# Fitting a helical minibinder to an IrrE-like domain

An arginine sits midway along a helix of the target, with a methionine and an isoleucine beside it and a lysine one turn farther on. Nearby loops add a leucine, a pair of histidines and a glutamate to the site. The target is an IrrE N-terminal-like domain-containing protein from Gammaproteobacteria, and the starting design was a 73-residue minibinder with three helices.

Target sequence: MAFLKNKERFSQELDEQAFALSSVDELIDFAKQRQIVTSPLDVSRLTKELGITMRMLPMEGEESGCLKQSKDGSWIMTVNSLHHPHRQRFTIAHELAHYVKHTIHTKEFVDKAFFRDGKINQMESEANRFAAELLMPEDEFKRFVCETSKKVMDIASYFQVSSMAVRIRAKQLGYSGHDI

Starting binder: QRTREDVERFQRERLESYREKGILNEEEAEHLERLFEEAEELVDEGDADEAVELHKDVADEYVYTVRRRREAQ

Folding the sequences together gives this model.
């Protein structure tokens, strides 16, 4: 019994790592096959083509969005309509991470900026990494910084994301604060 | 003139300005204070310019959200 439970946990961690790498590439390939703009990615159309119902509703100030599965099995993504459109794009990408992973156990999942010990923080951290990679692919990010501009505002405008998202991505890719 | 002092001065001056100009009410200003505290956990020591720019971004995004909330009412 203990051996089987340990094997399940190990398999889930491996699936999460493969998810982060292959699911981003698969979503981009899917988008290209559907003639969806990918530079910058039309993440709203991608969500629609995946069959996810999207709702733009006002939410409390710290809530960005949530993902639920309805009783009929369909997926509904709610995005806070009060946020700037560039912030909304990151929220959509974040919820797509949860959709692809299928880790929502039919309970409501409300994305708040809560960081706690344990697996909840790891799950949200992986969703943020997925969103950053989906919206700001490493090769495109590095090329823009190298050939066009190192300024956060220019990068944010190019990828249509918030300045905060750019700073997070830059840190993930090894840039120091002086570089960007 | 210390890096941390510059960031704290930015936070205080921006919050005071928002209160005086009526851009944020007291509950909203307290909310922004909490967002500033969360943002401080994201910034390494030693780069005051990056820290100030991060807090400026946090403040600007929050004010945008407040404006949108008021328009939706």
């Amino acid at each position: 019994m203990a051996f089987l439970k340990n094997k399940e946990r190990f398999s889930q961690e491996l699936d999460e790592q493969a998810f982060a790498l292959s699911s981003v590439d698969e979503l981009i390939d899917f988008a290209k096959q559907r003639q969806i703009v990918t530079s910058p990615l039309d993440v709203s159309r991608l969500t629609k083509e995946l069959g996810i119902t999207m709702r733009m509703l006002p939410m409390e100030g710290e809530e960005s969005g949530c993902l639920k599965q309805s009783k009929d099995g369909s997926w509904i993504m709610t995005v806070n309509s009060l946020h700037h459109p560039h912030r909304q794009r990151f929220t959509i990408a974040h919820e797509l991470a949860h959709y692809v992973k299928h880790t929502i156990h039919t309970k409501e999942f409300v994305d708040k900026a809560f960081f706690r010990d344990g697996k909840i923080n790891q799950m949200e951290s992986e969703a943020n990494r997925f969103a950053a990679e989906l919206l700001m692919p490493e090769d495109e990010f590095k090329r823009f910084v190298c050939e066009t501009s190192k300024k956060v505002m220019d990068i944010a405008s190019y990828f249509q994301v918030s300045s905060m998202a750019v700073r997070i991505r830059a840190k993930q890719l090894g840039y120091s604060g002086h570089d960007i | 003139q210390r890096t941390r002092e510059d960031v704290e001065r930015f936070q205080r001056e921006r919050l005071e300005s928002y209160r005086e100009k009526g851009i944020l009410n007291e509950e909203e200003a307290e909310h922004l204070e909490r967002l500033f505290e969360e943002a401080e956990e994201l910034v390494d020591e030693g780069d005051a310019d990056e820290a100030v720019e991060l807090h400026k971004d946090v403040a600007d995004e929050y004010v945008y959200t407040v404006r949108r909330r008021r328009e939706a009412q």

All structures and outcomes here were computed, with no affinity ever measured. Each variant was made from, and compared with, the best design so far, called the parent sequence.

## The long face of helix 3

The first variant combined D44→E, E53→K and R69→Y. Binder D44, in a loop, had formed a salt bridge with target K171. On helix 3, E53 had grazed target R167, and R69 had rested on target L82. The predicted binding outlook was strongly negative. No reliable pose emerged, so the cause was unclear, though a lysine near target R167 could have been repelled.

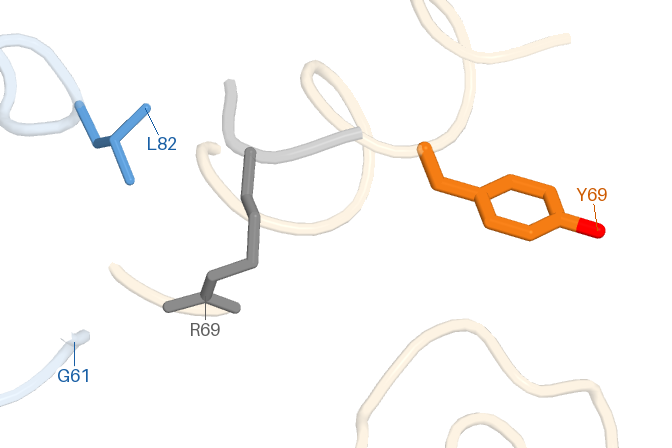
R69→Y laid onto the parent's pose near target G61 and L82, with the old side chain gray, the new one orange and target residues blue. The close-ups each come from a single predicted structure, whose polar contacts are dashed; some don't hold up in repeat predictions, and the text doesn't count them.

Next came L42→W, D47→S and D57→W. L42, on helix 2, had only brushed target K171, as loop residue D47 had target G177 and H178. D57, on helix 3, had lain against target S163 and paired with target R167. The set was predicted to weaken binding, and the binder could not be placed with confidence. Trading a salt bridge for a bulky indole was one plausible cause.

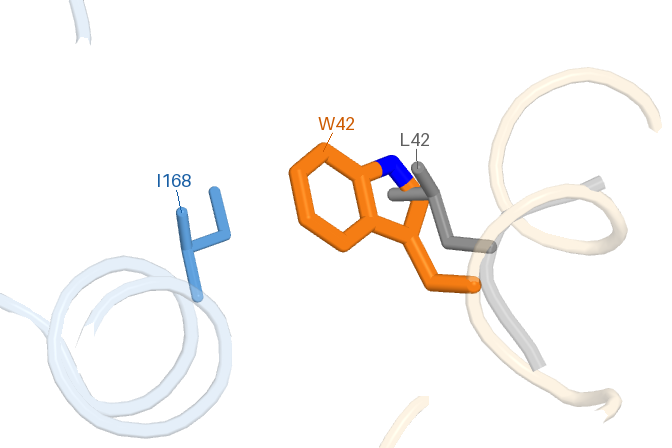
L42→W laid onto the parent's pose beside target I168.

V58→I and E61→Q both fell on helix 3, where V58 had skimmed target M164 and E61 had leaned on target R87. With these changes in the binder, predicted binding went down sharply, leaving no dependable pose. Glutamine has roughly glutamate's shape without its charge, so lost attraction to target R87 may have mattered, although the larger isoleucine could also have contributed.

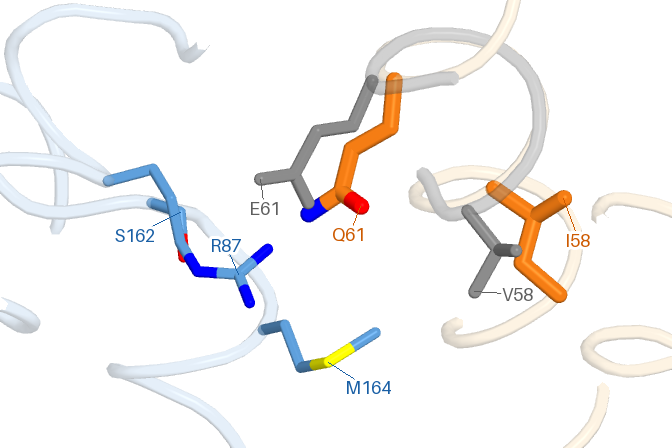
E61→Q and V58→I laid onto the parent's pose, with target R87, S162 and M164.

Another variant joined L42→Y, E61→D and A72→L. L42 and A72 had been marginal contacts for target K171 and L82, respectively, and E61 had met target R87 without a salt bridge. The binding outlook was computed to be positive, and this became the parent sequence. Y42 settled against target I168, D61 formed a salt bridge with target R87, and L72 covered target P58 and L82. The shorter acid may have positioned its charge better while the larger side chains buried nonpolar surface, but their shares could not be separated.

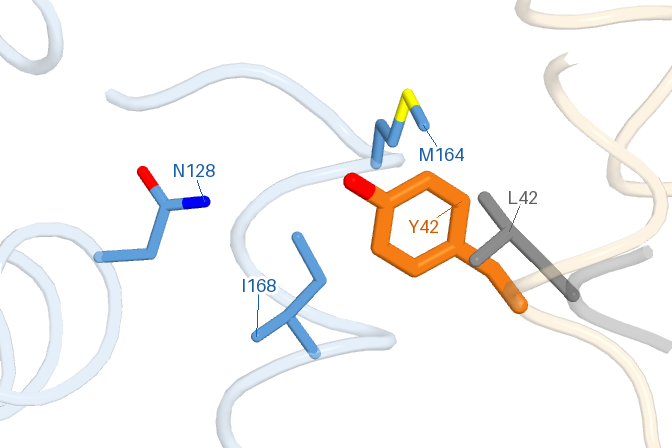
L42→Y with target N128, M164 and I168.

D61→S, T65→L and L72→F followed along helix 3. D61 had held the bridge to target R87, T65 had touched target H83, and L72 had sat on target P58 and L82. Together they greatly weakened modelled binding. There was no trustworthy pose to inspect, but serine could not have kept the salt bridge, and the bulkier replacements may have crowded the target's loops.

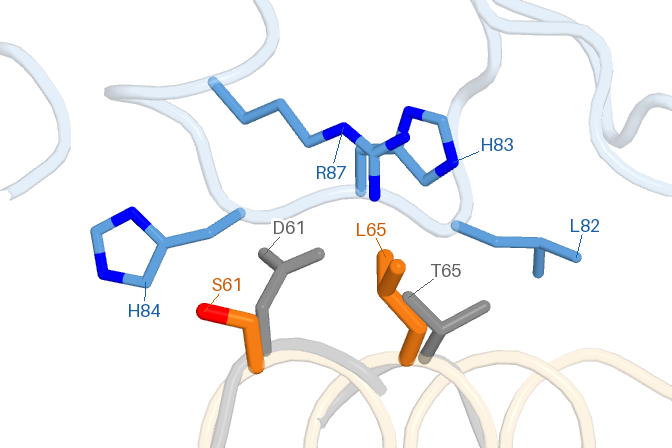
T65→L and D61→S laid onto the parent's pose, with target L82, H83, H84 and R87.

D57→P and R69→M replaced the aspartate that met target S163 and R167 and the arginine lying on target L82. When both were made, predicted binding went down. M69 kept the leucine contact, whereas P57 hardly reached its former partners. Proline seemed the likelier culprit, since it removes both the charge and a backbone hydrogen bond within the helix.

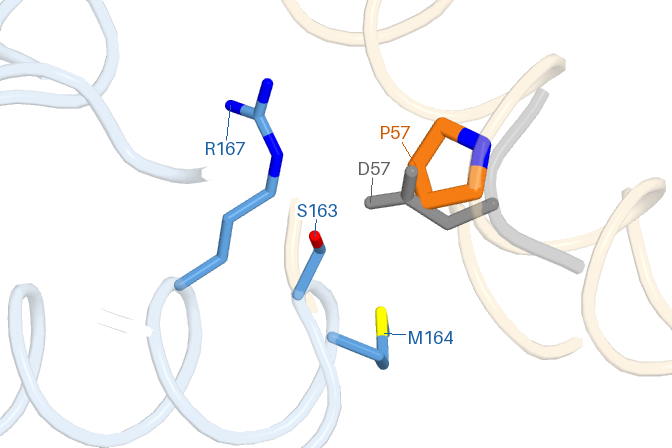
D57→P with target S163, M164 and R167.

## Around the target's helix and histidine loop

Y42→M and Y64→S exchanged two binder tyrosines, the first from against target I168 and the second from against target H83 and H84. The computed outlook for binding was strongly negative, and no convincing pose was found. Losing broad aromatic surfaces at separate parts of the interface probably cost packing, though neither change was tested alone.

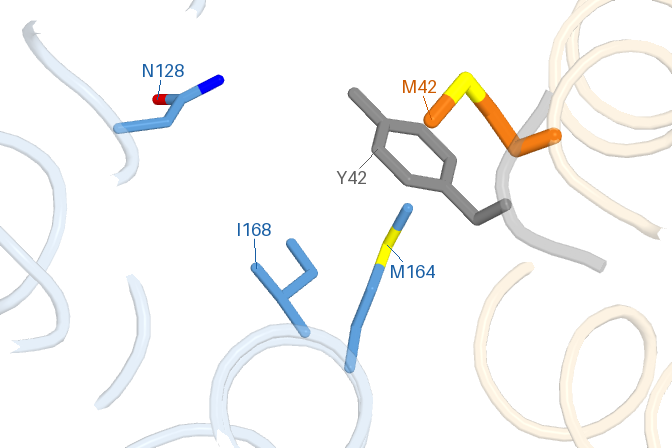
Y42→M laid onto the parent's pose, with target N128, M164 and I168.

E50→D and L54→A shortened neighbouring side chains early in helix 3. E50 had touched target G177, and L54 had lain across target M164 and R167. The pair was predicted to strengthen binding, and both changes entered the parent sequence. D50 now formed a salt bridge with target R167, which A54 still contacted.

Elsewhere, binder E41 gained a backbone hydrogen bond to target K171, D57 gained a hydrogen bond to target S163, and binder Y62 met target E62. Binder E38 no longer sat close to that glutamate's like charge. In exchange, D44 lost its bridge to target K171, and D61 lost its packing against target R87 while staying charge-paired. The smaller side chains may have let the helices settle more favorably.

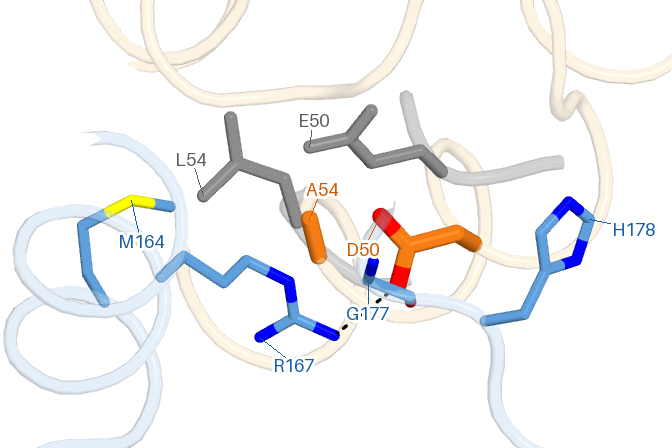
E50→D and L54→A with target M164, R167, G177 and H178.

The next variant carried Y42→L, D50→E and R69→A. Y42 had been contacting target M164 and I168, D50 had paired with target R167, and R69 had bridged to target E62 while touching target L82. With these in place, expected binding fell. L42 kept only target I168, E50 turned to target G177 and H178, and A69 kept only target L82.

Binder A54 and Y62 also lost their packing, D57 lost its hydrogen bond, and E38 again approached target E62. The missing salt bridges and reduced nonpolar contact offered a reasonable explanation.

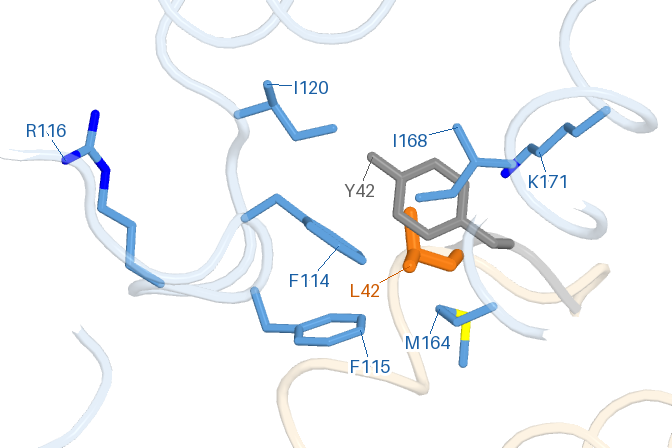
Y42→L with target residues including M164, I168 and K171.

D44→V, Y64→F and L72→I came together. D44 had just reached target S176, Y64 had rested on target H83 and H84, and L72 had spanned target P58 and L82. The predicted binding outlook was negative by a wide margin. V44 touched target G177 and F64 retained both histidines, but I72 lost target L82.

Binder H31 gained contact with target G61 and R34 bridged to target E62, while E38 moved near that same acid. The D57 hydrogen bond and Y62 packing disappeared. The missing hydroxyl or the new beta-branched side chains may have altered how the binder sat.

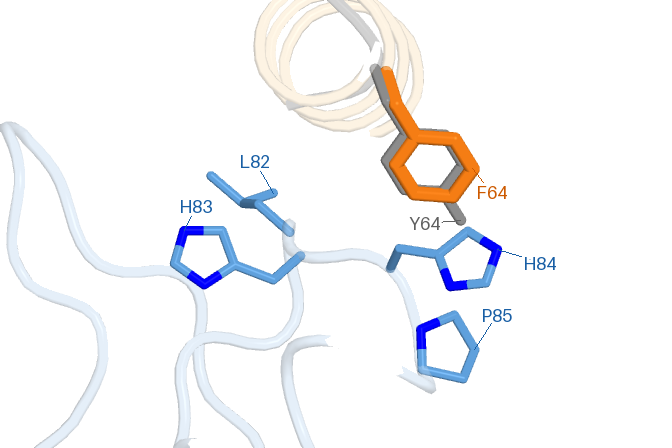
Y64→F with target L82, H83, H84 and P85.

## The binder's loops and the interface rim

G46→D changed a loop residue with no lasting target contact, and Y62→F changed the binder ring lying against target E62. They weakened binding in the prediction. Neither new residue held a steady contact. The tyrosine hydroxyl may have helped retain the glutamate, or the loop may have needed glycine's backbone freedom.

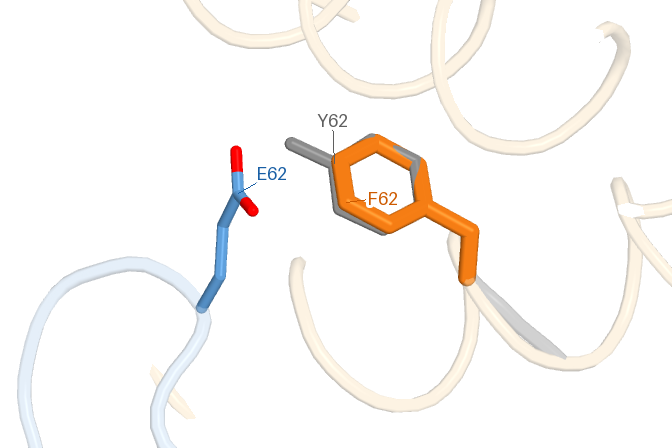
Binder Y62→F beside target E62.

E13→D, in helix 1, was paired with L24→A, in a loop. Neither old residue had consistently touched the target. Once these were made, predicted binding went up substantially, and the variant became the parent sequence. D13 and A24 made no steady target contact either, so their contacts did not explain the gain. An indirect effect on the binder's fold was possible.

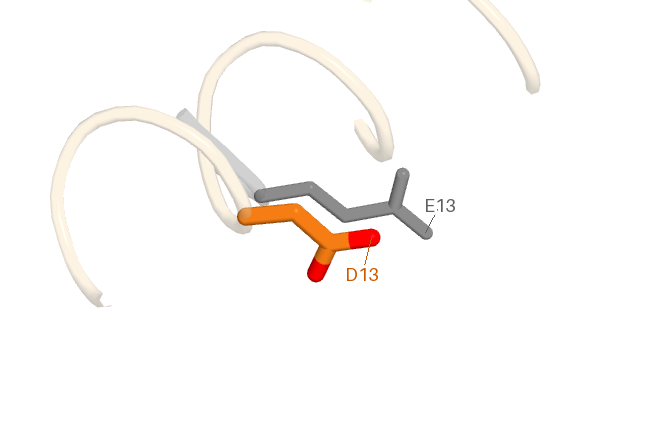
E13→D, with no target residue close enough to be drawn.

## Where helix 2 meets the target

E41→Y and D44→L altered the end of helix 2 and the following loop. E41 had made a backbone hydrogen bond to target K171, and D44 had lightly touched target S176 and G177. The modelled binding outlook was negative. Y41 kept the hydrogen bond and reached target F114 and I120, and L44 met target S176, but the pose shifted.

Binder R34 and D57 gained bridges to target E62 and R167, respectively, and R69 regained target L82. However, D61 lost its bridge to target R87, and Y62 lost its hydrogen bond and packing with target E62. The new contacts apparently did not repay those losses.

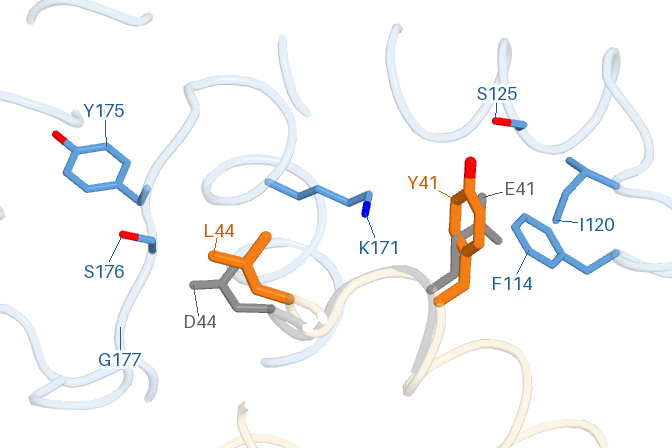
D44→L and E41→Y, with the old binder laid onto the new pose near target F114, I120, K171 and S176.

Then came Y42→L, E53→Q and D61→E. By now Y42 lay among target M164, R167, I168 and K171, while E53 grazed target R167 and D61 paired with target R87. The combination was predicted to weaken binding severely, and it yielded no reliable pose. It restored the starting residues at 42 and 61, which suggested that the ring, the shorter acid or both mattered, without clearing E53→Q.

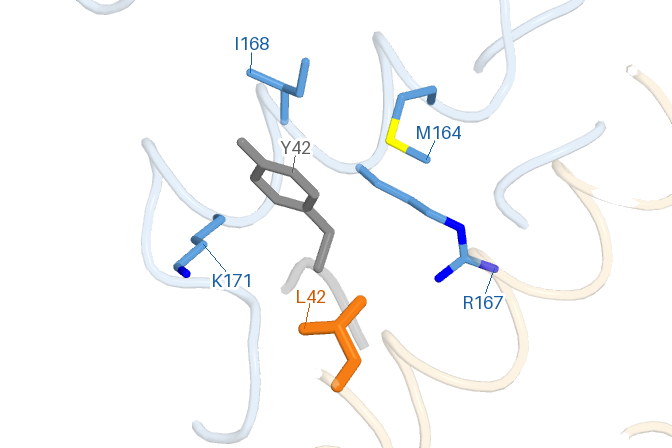
Y42→L laid onto the parent's pose, with target M164, R167, I168 and K171.

A39→G, Y42→E and R69→V replaced an alanine that skimmed target M164, the tyrosine nestled against the target's helix, and the arginine bridged to target E62. With these changes, computed binding went down steeply, and the binder's placement became uncertain. Glycine and valine both form helices less readily than the residues they replaced, and glutamate probably suited target M164 and I168 poorly.

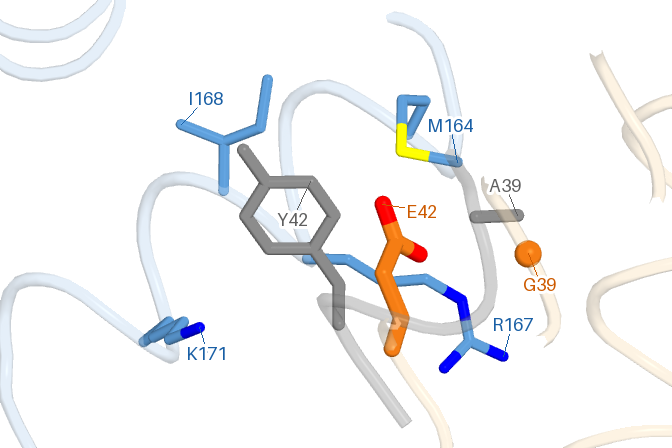
Y42→E and A39→G laid onto the parent's pose, with target M164, R167, I168 and K171.

## The interface as a whole

The best design carried E13→D, L24→A, L42→Y, E50→D, L54→A, E61→D and A72→L. It was predicted to bind far better than the starting binder, with a confidently modelled interface.

Final binder: QRTREDVERFQRDRLESYREKGIANEEEAEHLERLFEEAEEYVDEGDADDAVEAHKDVADDYVYTVRRRRELQ

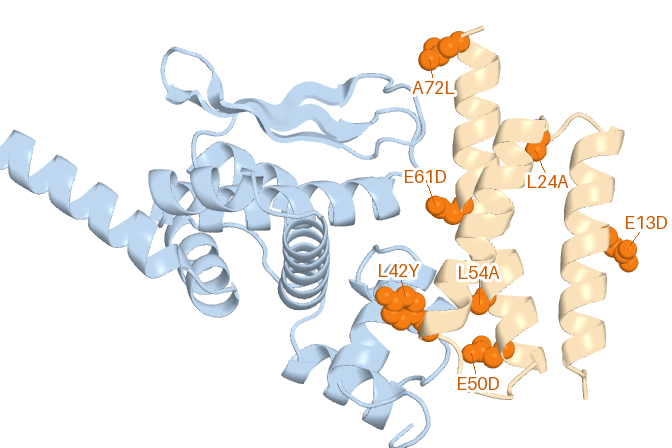
The whole final complex, with the target pale blue, the binder pale orange and side chains that differ from the start as orange spheres.

The predictions favored a tyrosine at binder position 42, lying against target M164, R167, I168 and K171. They favored short acids at 50 and 61 to pair with target R167 and R87, along with a small residue at 54 and D57 beside target S163. Farther along helix 3, the preferred binder offered Y62 and R69 to target E62, Y64 and T65 to the target's histidine loop, R68 to the backbone of target S81, and leucine at 72 to target P58 and L82. Away from the interface, D13 and A24 were favored as a pair, for reasons that remained unclear.

The predictions went against variants that removed the charge at 57 or 61, replaced the interface tyrosines, put proline or glycine into a helix, or made position 44 hydrophobic. Every variant carried several changes, so these preferences were better supported as combinations than as rules for single residues.